# Side-chain swaps in a minibinder against a clostridial PARP alpha-helical domain-containing protein

The target was a PARP alpha-helical domain-containing protein from Clostridia, possibly just one domain of it.

Target sequence: MADFFEELGKRISDVASDLGKKTEDTIEIQKIKGEIRSLKRANDRDLMDLGRMVYDKFQKGEIPDTDYIDLCDNIEKREEEIERQEEEIVRIKEDI

Starting binder sequence: MSELELERAARREVRRRLKRLARYAIAVLRRTGGRISPEEREEARRLFEEFLEALAEVERRSAA

Backbone model:
């Protein structure tokens, strides 16, 4: 008698936990996708700006500032973060 | 090859082409002291156009 009610409560709890986990994973994935989109837009803007600056300075016979190399490093760091976040999405989907 | 891996490769190519343009520009300016020939100007234009093409490819793949 007591084991029946305890088992039923566990089955209800298991179902509720599964539903909560799927909802949380979906929200987490959408948050991560938003962060990836923001990082990609920032990189695309910086790459275009940097390429145009290098080209325009060259056509004026000006030596590009070596500090643009630091901008390239920042872009590479953002790309690495994007890859990490894309892998996290894959991992979350595999847990569902 | 997955679409994610294709996009990653396209983004690496953008960075590669930007580095190529920058290295060419610096090398020419150091060698010539800023006296850039018409041929050197055209090569820089070609490298910049290749860089822009790589950016356009990234944009197409990221829309998918």
């Amino acid at each position: 008698m007591a084991d029946f009610f305890e088992e039923l409560g566990k089955r209800i709890s298991d179902v509720a936990s599964d539903l909560g986990k799927k909802t949380e994973d979906t929200i987490e994935i959408q948050k991560i996708k938003g962060e990836i989109r923001s990082l990609k837009r920032a990189n695309d803007r910086d790459l275009m700006d940097l390429g145009r600056m290098v080209y325009d300075k060259f056509q004026k016979g000006e030596i590009p500032d070596t500090d643009y190399i630091d901008l390239c490093d920042n872009i590479e760091k953002r790309e690495e973060e994007i890859e990490r976040q894309e892998e996290e999405i894959v991992r979350i989907k595999e847990d569902i | 090859m997955s679409e994610l891996e294709l996009e990653r490769a396209a983004r690496r190519e953008v960075r590669r082409r930007l580095k190529r343009l920058a290295r060419y520009a610096i090398a020419v300016l150091r060698r010539t002291g800023g006296r850039i020939s018409p041929e050197e100007r055209e090569e820089a234009r070609r490298l910049f156009e290749e860089f822009l093409e790589a950016l356009a490819e990234v944009e197409r793949r990221s829309a998918a």

All structures and outcomes reported here were computed, so they remain plausible predictions that no measurement has confirmed.

## p.Ala22Met, p.Arg30Gln and p.Glu59Met

In the starting binder, Ala22 rested against target Tyr68, while Arg30 and Glu59 had no lasting partner. With these swaps, predicted binding was stronger, and the design became the incumbent, the base for further changes. Met22 reached target Val54 and Cys72, Met59 met target Asp44, and Gln30 stayed free. Added packing by the methionines probably helped, though neither was tested alone.

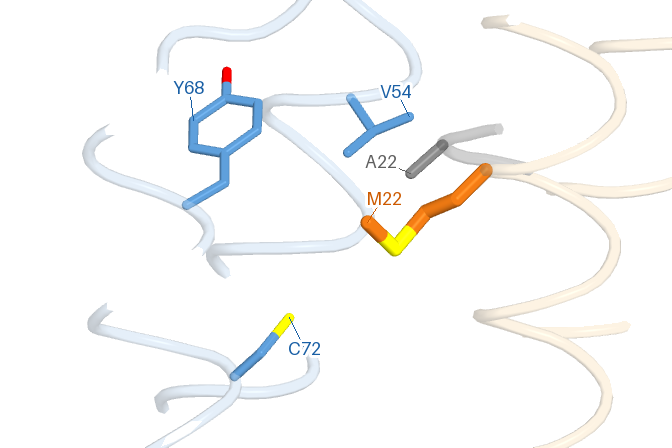
The p.Ala22Met swap beside target Val54, Tyr68 and Cys72, with the old side chain gray, the new one orange and target residues blue. These views use one predicted model apiece and draw its polar contacts as dashes; the text counts only contacts that most of the models share.

## p.Arg8Gln, p.Arg20Glu and p.Leu21Phe

Binder Arg8 formed a salt bridge with target Glu86, Leu21 touched target Val54, and Arg20 had no regular contact. The design scored level with the incumbent and was set aside. Gln8 hydrogen-bonded to Glu86 and Phe21 added target Tyr55, but binder Val14 left target Leu47. Gains and losses may have cancelled.

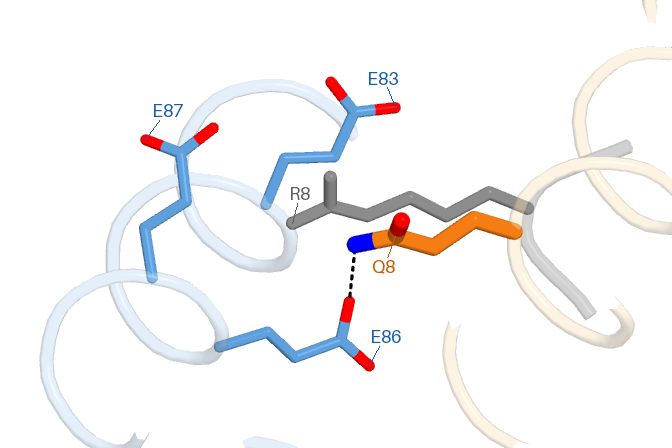
The p.Arg8Gln swap near target Glu83, Glu86 and Glu87.

## p.Arg15Ala, p.Arg41Gln and p.Ala44Tyr

The binder's Arg15 paired with target Glu79, its Arg41 hydrogen-bonded to target Gln59, and its Ala44 touched target Phe58. Predicted binding was much weaker after the swaps. Tyr44 engaged target Val54, Tyr55 and Phe58, but Ala15 merely packed against target Glu76, and Gln41 only grazed the surface. The lost polar bonds may have outweighed the new ring's contacts.

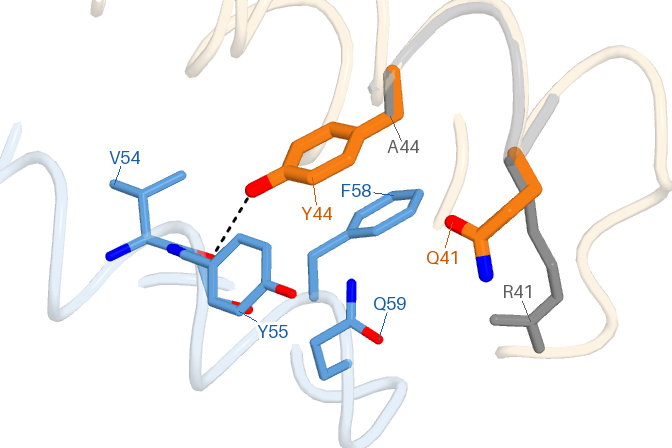
The p.Ala44Tyr and p.Arg41Gln swaps near target Val54, Tyr55, Phe58 and Gln59, with the old binder overlaid on the new pose.

## p.Arg8Gln and p.Leu21Phe

This design again replaced binder Arg8 and Leu21, the partners of target Glu86 and Val54, but kept Arg20. Expected affinity was essentially unchanged, and the incumbent stayed. Once more a hydrogen bond replaced the salt bridge and Phe21 reached target Tyr55, suggesting that the charge at binder position 20 mattered little.

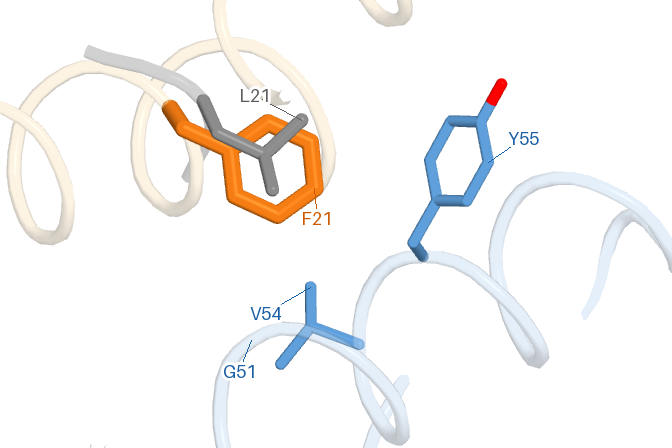
The p.Leu21Phe swap beside target Gly51, Val54 and Tyr55.

## p.Arg41His, p.Ala44Met and p.Leu55Asn

Binder Arg41 and Ala44 contacted target Gln59 and Phe58, respectively, while Leu55 lay across target Asp44, Leu47 and Met48. The swaps made little predicted difference and were not kept. His41 preserved hydrogen bonding to Gln59, and Met44 spread onto target Val54 and Tyr55, whereas Asn55 retained only Met48. Packing gained at one site perhaps offset packing lost at the other.

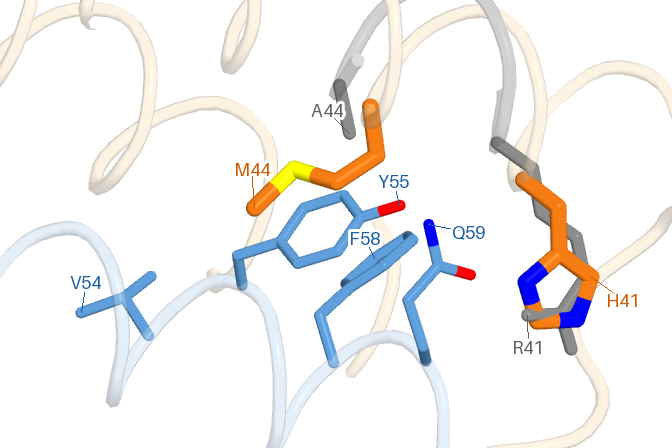
The p.Ala44Met and p.Arg41His swaps with target Val54, Tyr55, Phe58 and Gln59.

## p.Ala25Glu, p.Glu40Trp and p.Ser62Lys

Binder Ala25 sat against target Phe58, which binder Glu40 only brushed, and Ser62 skimmed target Lys40 and Asp44. The design scored far below the incumbent. It could not be placed reliably on the target, so its contacts were unknown. Forcing a charged glutamate into a snug, nonpolar site was one plausible cause.

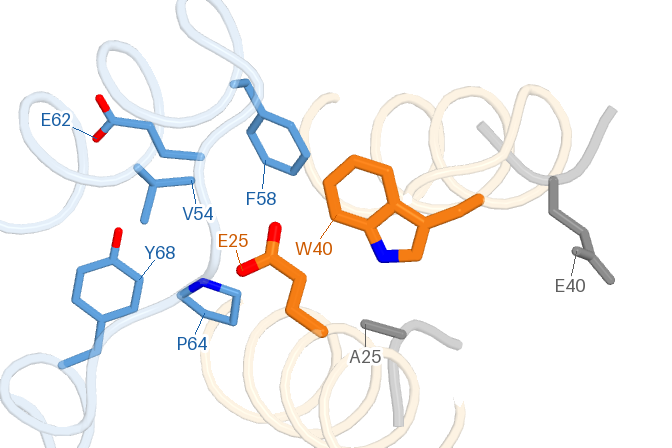
The p.Ala25Glu and p.Glu40Trp swaps with target Val54, Phe58, Glu62, Pro64 and Tyr68.

## p.Leu21Phe and p.Ala44Val

Binder Leu21, on target Val54, and binder Ala44, on target Phe58, both gave way to larger nonpolar residues. Together the swaps were predicted to stabilize the complex, and this design became the incumbent. Phe21 covered target Gly51, Val54 and Tyr55, Val44 touched Tyr55 and Phe58, and binder Arg15 gained a salt bridge to target Glu76. Fuller packing around Tyr55 likely contributed. Since Phe21 had previously always come with Gln8, the credit could not be divided.

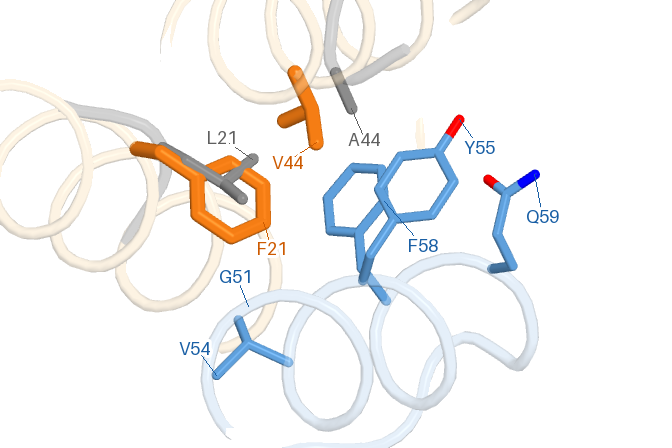
The p.Leu21Phe and p.Ala44Val swaps beside target Gly51, Val54, Tyr55 and Phe58.

## p.Arg8Gln, p.Val28Thr and p.Arg45Pro

Binder Arg8 now bridged target Glu86 and Glu87 and hydrogen-bonded to the backbone of target Glu83. Binder Val28 touched target Phe58, and Arg45 grazed target Tyr55. The swaps were expected to reduce affinity. Gln8 kept only a hydrogen bond to Glu86, while Thr28 held Phe58 and Pro45 met Tyr55. Either the lost charge or a proline straining the second helix could have been responsible.

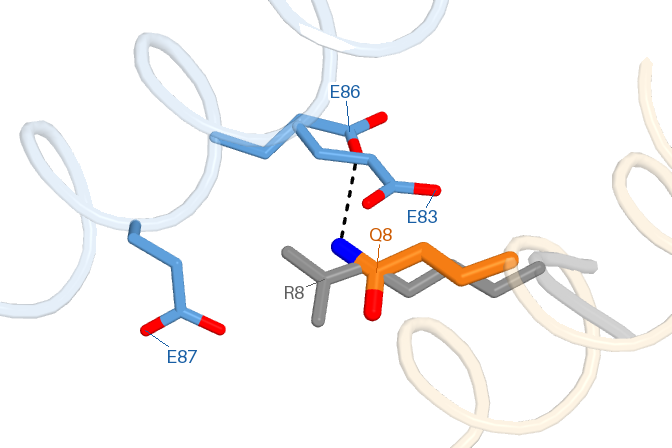
The p.Arg8Gln swap opposite target Glu83, Glu86 and Glu87.

## p.Met22Trp, p.Ala25Ile and p.Arg41Trp

Binder Met22 nestled among target Leu50, Val54, Tyr68 and Cys72, with Ala25 on target Phe58 and Arg41 bonded to target Gln59. With all three enlarged, predicted binding was far weaker. No dependable arrangement of the complex emerged, possibly because the bulkier side chains held the helices off the target.

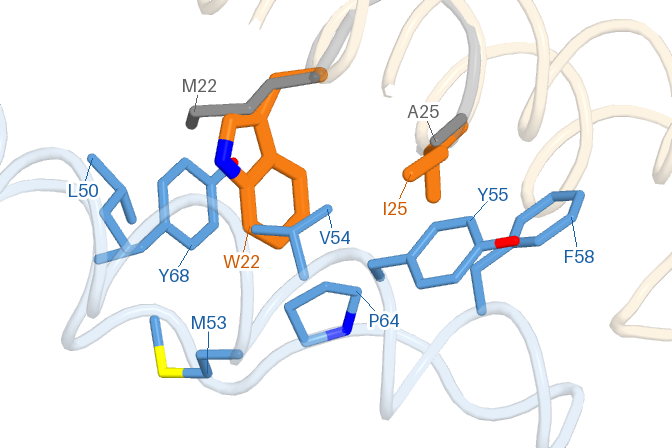
The p.Met22Trp and p.Ala25Ile swaps, overlaid on the earlier pose, near target Leu50, Val54, Phe58 and Tyr68.

## p.Ala25Met and p.Phe48Trp

The binder's Ala25 faced target Phe58, and its Phe48 lay over target Gly51, Arg52 and Tyr55. Enlarging both was expected to hurt greatly. Met25 added target Val54 and Pro64, but Trp48 lost Arg52, and binder Phe21 and Ile26 parted from target Gly51 and Tyr68, respectively. The extra bulk apparently disturbed neighbors that already fitted.

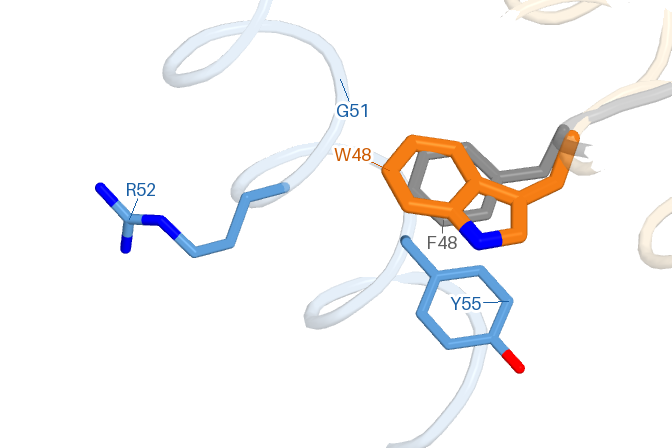
The p.Phe48Trp swap beside target Gly51, Arg52 and Tyr55.

## p.Arg8Lys, p.Glu40Val and p.Arg41Leu

Binder Arg8 engaged target Glu83, Glu86 and Glu87, while binder Glu40 skimmed target Phe58 and Arg41 bonded to target Gln59. The swaps were predicted to destabilize the complex severely. Lys8 scarcely reached Glu86, Val40 found no partner, and Leu41 traded the hydrogen bond for packing on Phe58. Positive charge alone seemed a poor substitute for arginine's broad guanidinium group, although the loss at position 41 may also have counted.

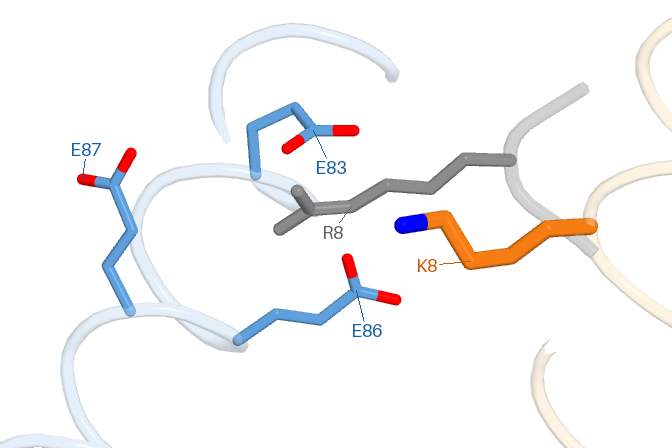
The p.Arg8Lys swap near target Glu83, Glu86 and Glu87.

## p.Arg15Asn and p.Met59Tyr

Binder Arg15 formed salt bridges with target Glu76 and Glu79, and Met59 leaned on target Asp44. This design scored below the incumbent. Asn15 made only glancing contact with target Leu47, Ile75 and Glu79, and Tyr59 made none that lasted. A short, neutral amide probably could not serve this acidic patch, though the tyrosine may have shared the blame.

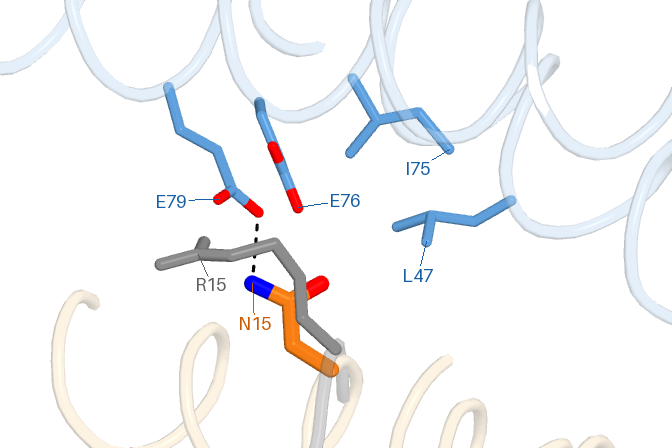
The p.Arg15Asn swap with target Leu47, Ile75, Glu76 and Glu79.

## p.Phe48Tyr and p.Met59Gln

Binder Phe48 covered target Gly51, Arg52 and Tyr55, and Met59 touched target Asp44. With more polar replacements, predicted binding was about the same, and the incumbent remained. Tyr48 kept the same partners, suggesting room for a hydroxyl. Gln59 hardly touched Asp44, so the methionine's contact appeared dispensable.

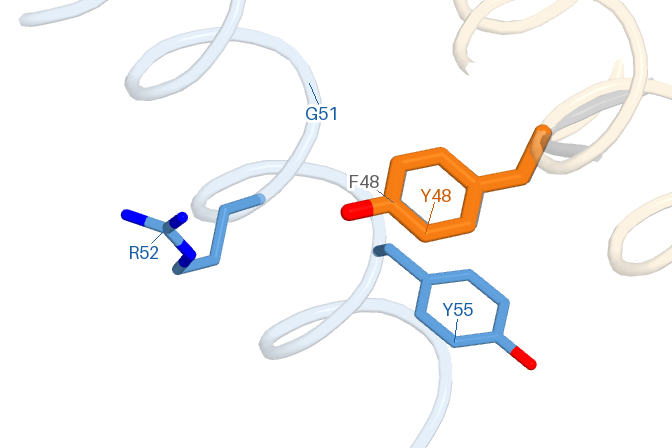
The p.Phe48Tyr swap beside target Gly51, Arg52 and Tyr55.

## p.Arg8Leu and p.Ile36Val

Binder Arg8 held target Glu83, Glu86 and Glu87, while Ile36, in the binder's loop, touched target Phe58. The swaps were expected to hurt. Val36 still reached Phe58, but Leu8 had no persistent contact, which pointed to the missing salt bridges as the likelier cause.

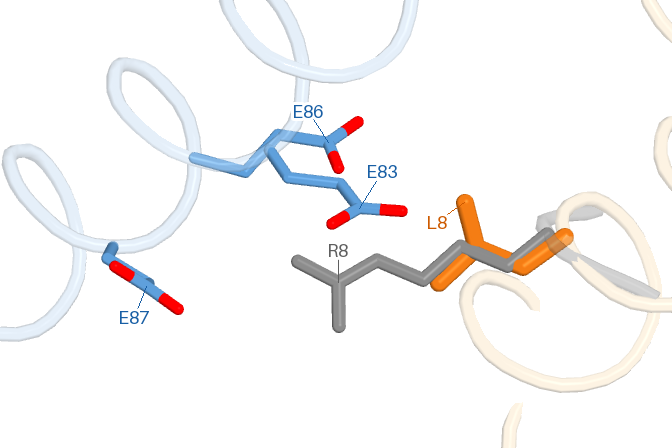
The p.Arg8Leu swap opposite target Glu83, Glu86 and Glu87.

## p.Arg11Lys, p.Glu40Ile and p.Arg41Pro

Binder Arg11 bridged target Asp44 and Glu79 and lay against target Lys40. The binder's Glu40 brushed target Phe58, and its Arg41 bonded to target Gln59. Predicted binding became much weaker, and the binder's placement was uncertain. Lysine may have failed to span both acids, and proline, lacking a backbone amide hydrogen, may have unsettled the second helix.

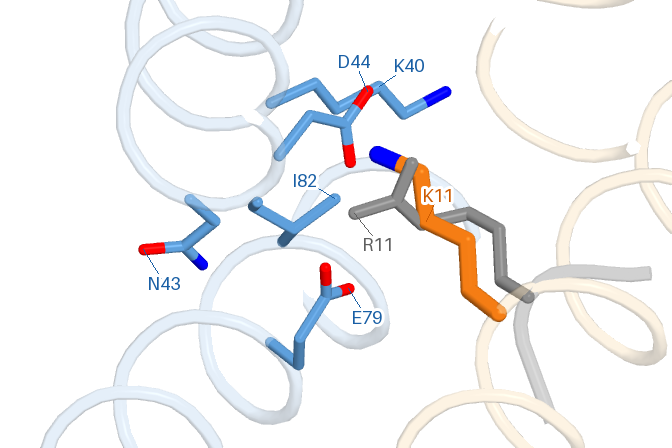
The p.Arg11Lys swap with target Lys40, Asn43, Asp44, Glu79 and Ile82.

## p.Met22Ala, p.Leu29Glu and p.Val44Ala

This design restored the alanines at binder Met22, which touched target Leu50, Val54, Tyr68 and Cys72, and at binder Val44, which touched target Tyr55 and Phe58. It also replaced binder Leu29, which lay against target Phe58, Gly61, Glu62 and Ile63. It scored far below the incumbent and gave no trustworthy pose. Nonpolar packing was presumably lost, and Glu29 may have repelled target Glu62.

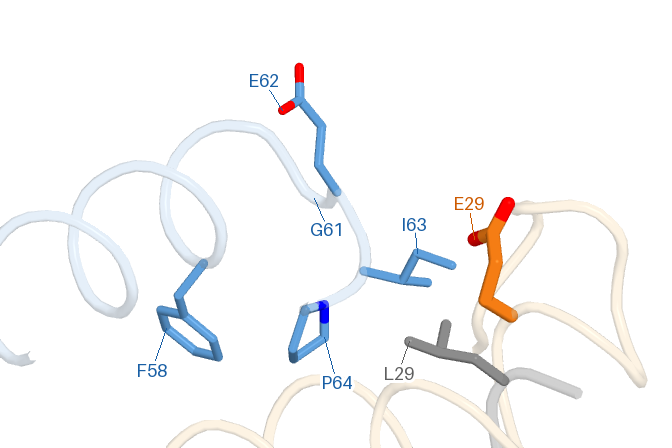
The p.Leu29Glu swap near target Phe58, Gly61, Glu62, Ile63 and Pro64.

## p.Arg11Trp, p.Leu18Met and p.Ala25Ile

Binder Arg11 linked target Asp44 and Glu79, while Leu18 touched target Leu50 and Ala25 touched target Phe58. The swaps were expected to reduce affinity sharply. No reliable contacts could be read, but tryptophan cannot form salt bridges, and the branched isoleucine may have crowded Phe58.

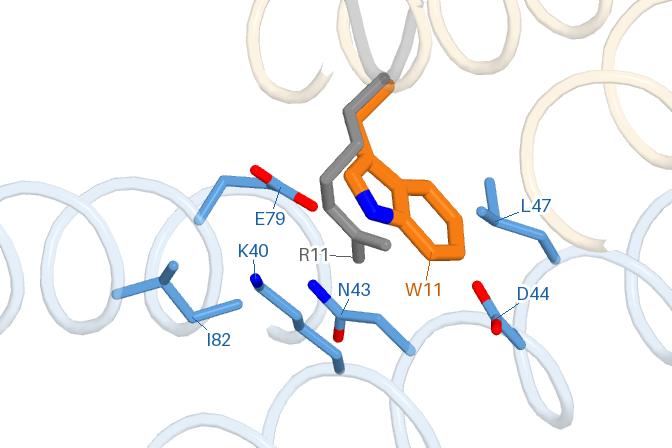
The p.Arg11Trp swap, overlaid on the earlier pose, near target Lys40, Asp44, Leu47 and Glu79.

## p.Arg11Gly and p.Phe48Pro

Glycine replaced binder Arg11, the partner of target Asp44 and Glu79, and proline replaced binder Phe48, which covered target Gly51, Arg52 and Tyr55. The pair was predicted to destabilize the complex greatly, and the binder found no convincing position. Both swaps removed interface side chains and introduced poor helix formers, so contacts and fold may have suffered together.

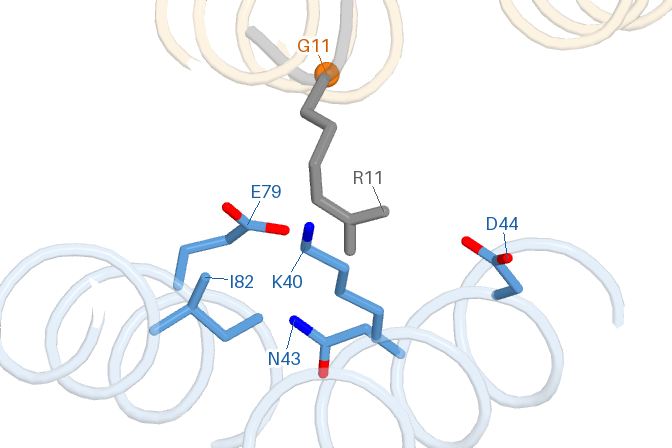
The p.Arg11Gly swap, overlaid on the earlier pose, near target Lys40, Asp44 and Glu79.

## The resulting binder and what the target favors

The best design carried p.Leu21Phe, p.Ala22Met, p.Arg30Gln, p.Ala44Val and p.Glu59Met. It scored far above the starting binder, and its interface was predicted with confidence.

Final binder sequence: MSELELERAARREVRRRLKRFMRYAIAVLQRTGGRISPEEREEVRRLFEEFLEALAEVMRRSAA

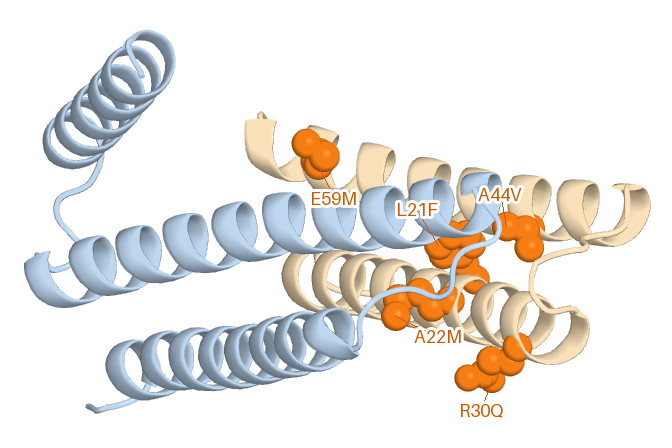
The whole final complex, with the target pale blue, the binder pale orange and side chains that differ from the start as orange spheres.

The predictions favored arginine at binder positions 8, 11 and 15, facing the target's acidic Asp44, Glu76, Glu79, Glu86 and Glu87. They also favored a closely fitted nonpolar surface, with binder Phe21, Met22 and Val44 against the patch formed by target Leu50, Val54, Tyr55, Phe58 and Tyr68. Elsewhere on the binder, the higher-scoring designs kept a small alanine at 25, leucine at 29, phenylalanine or tyrosine at 48, and arginine or histidine at 41, where either can hydrogen-bond to target Gln59.

Because the swaps came in groups, these preferences remained inferences. On that footing, the predictions argued against stripping the first helix of its interface arginines, adding bulk at position 25, putting tryptophan at 22 or 48, placing acids at 25 or 29 beside target Phe58, and introducing proline into the second helix.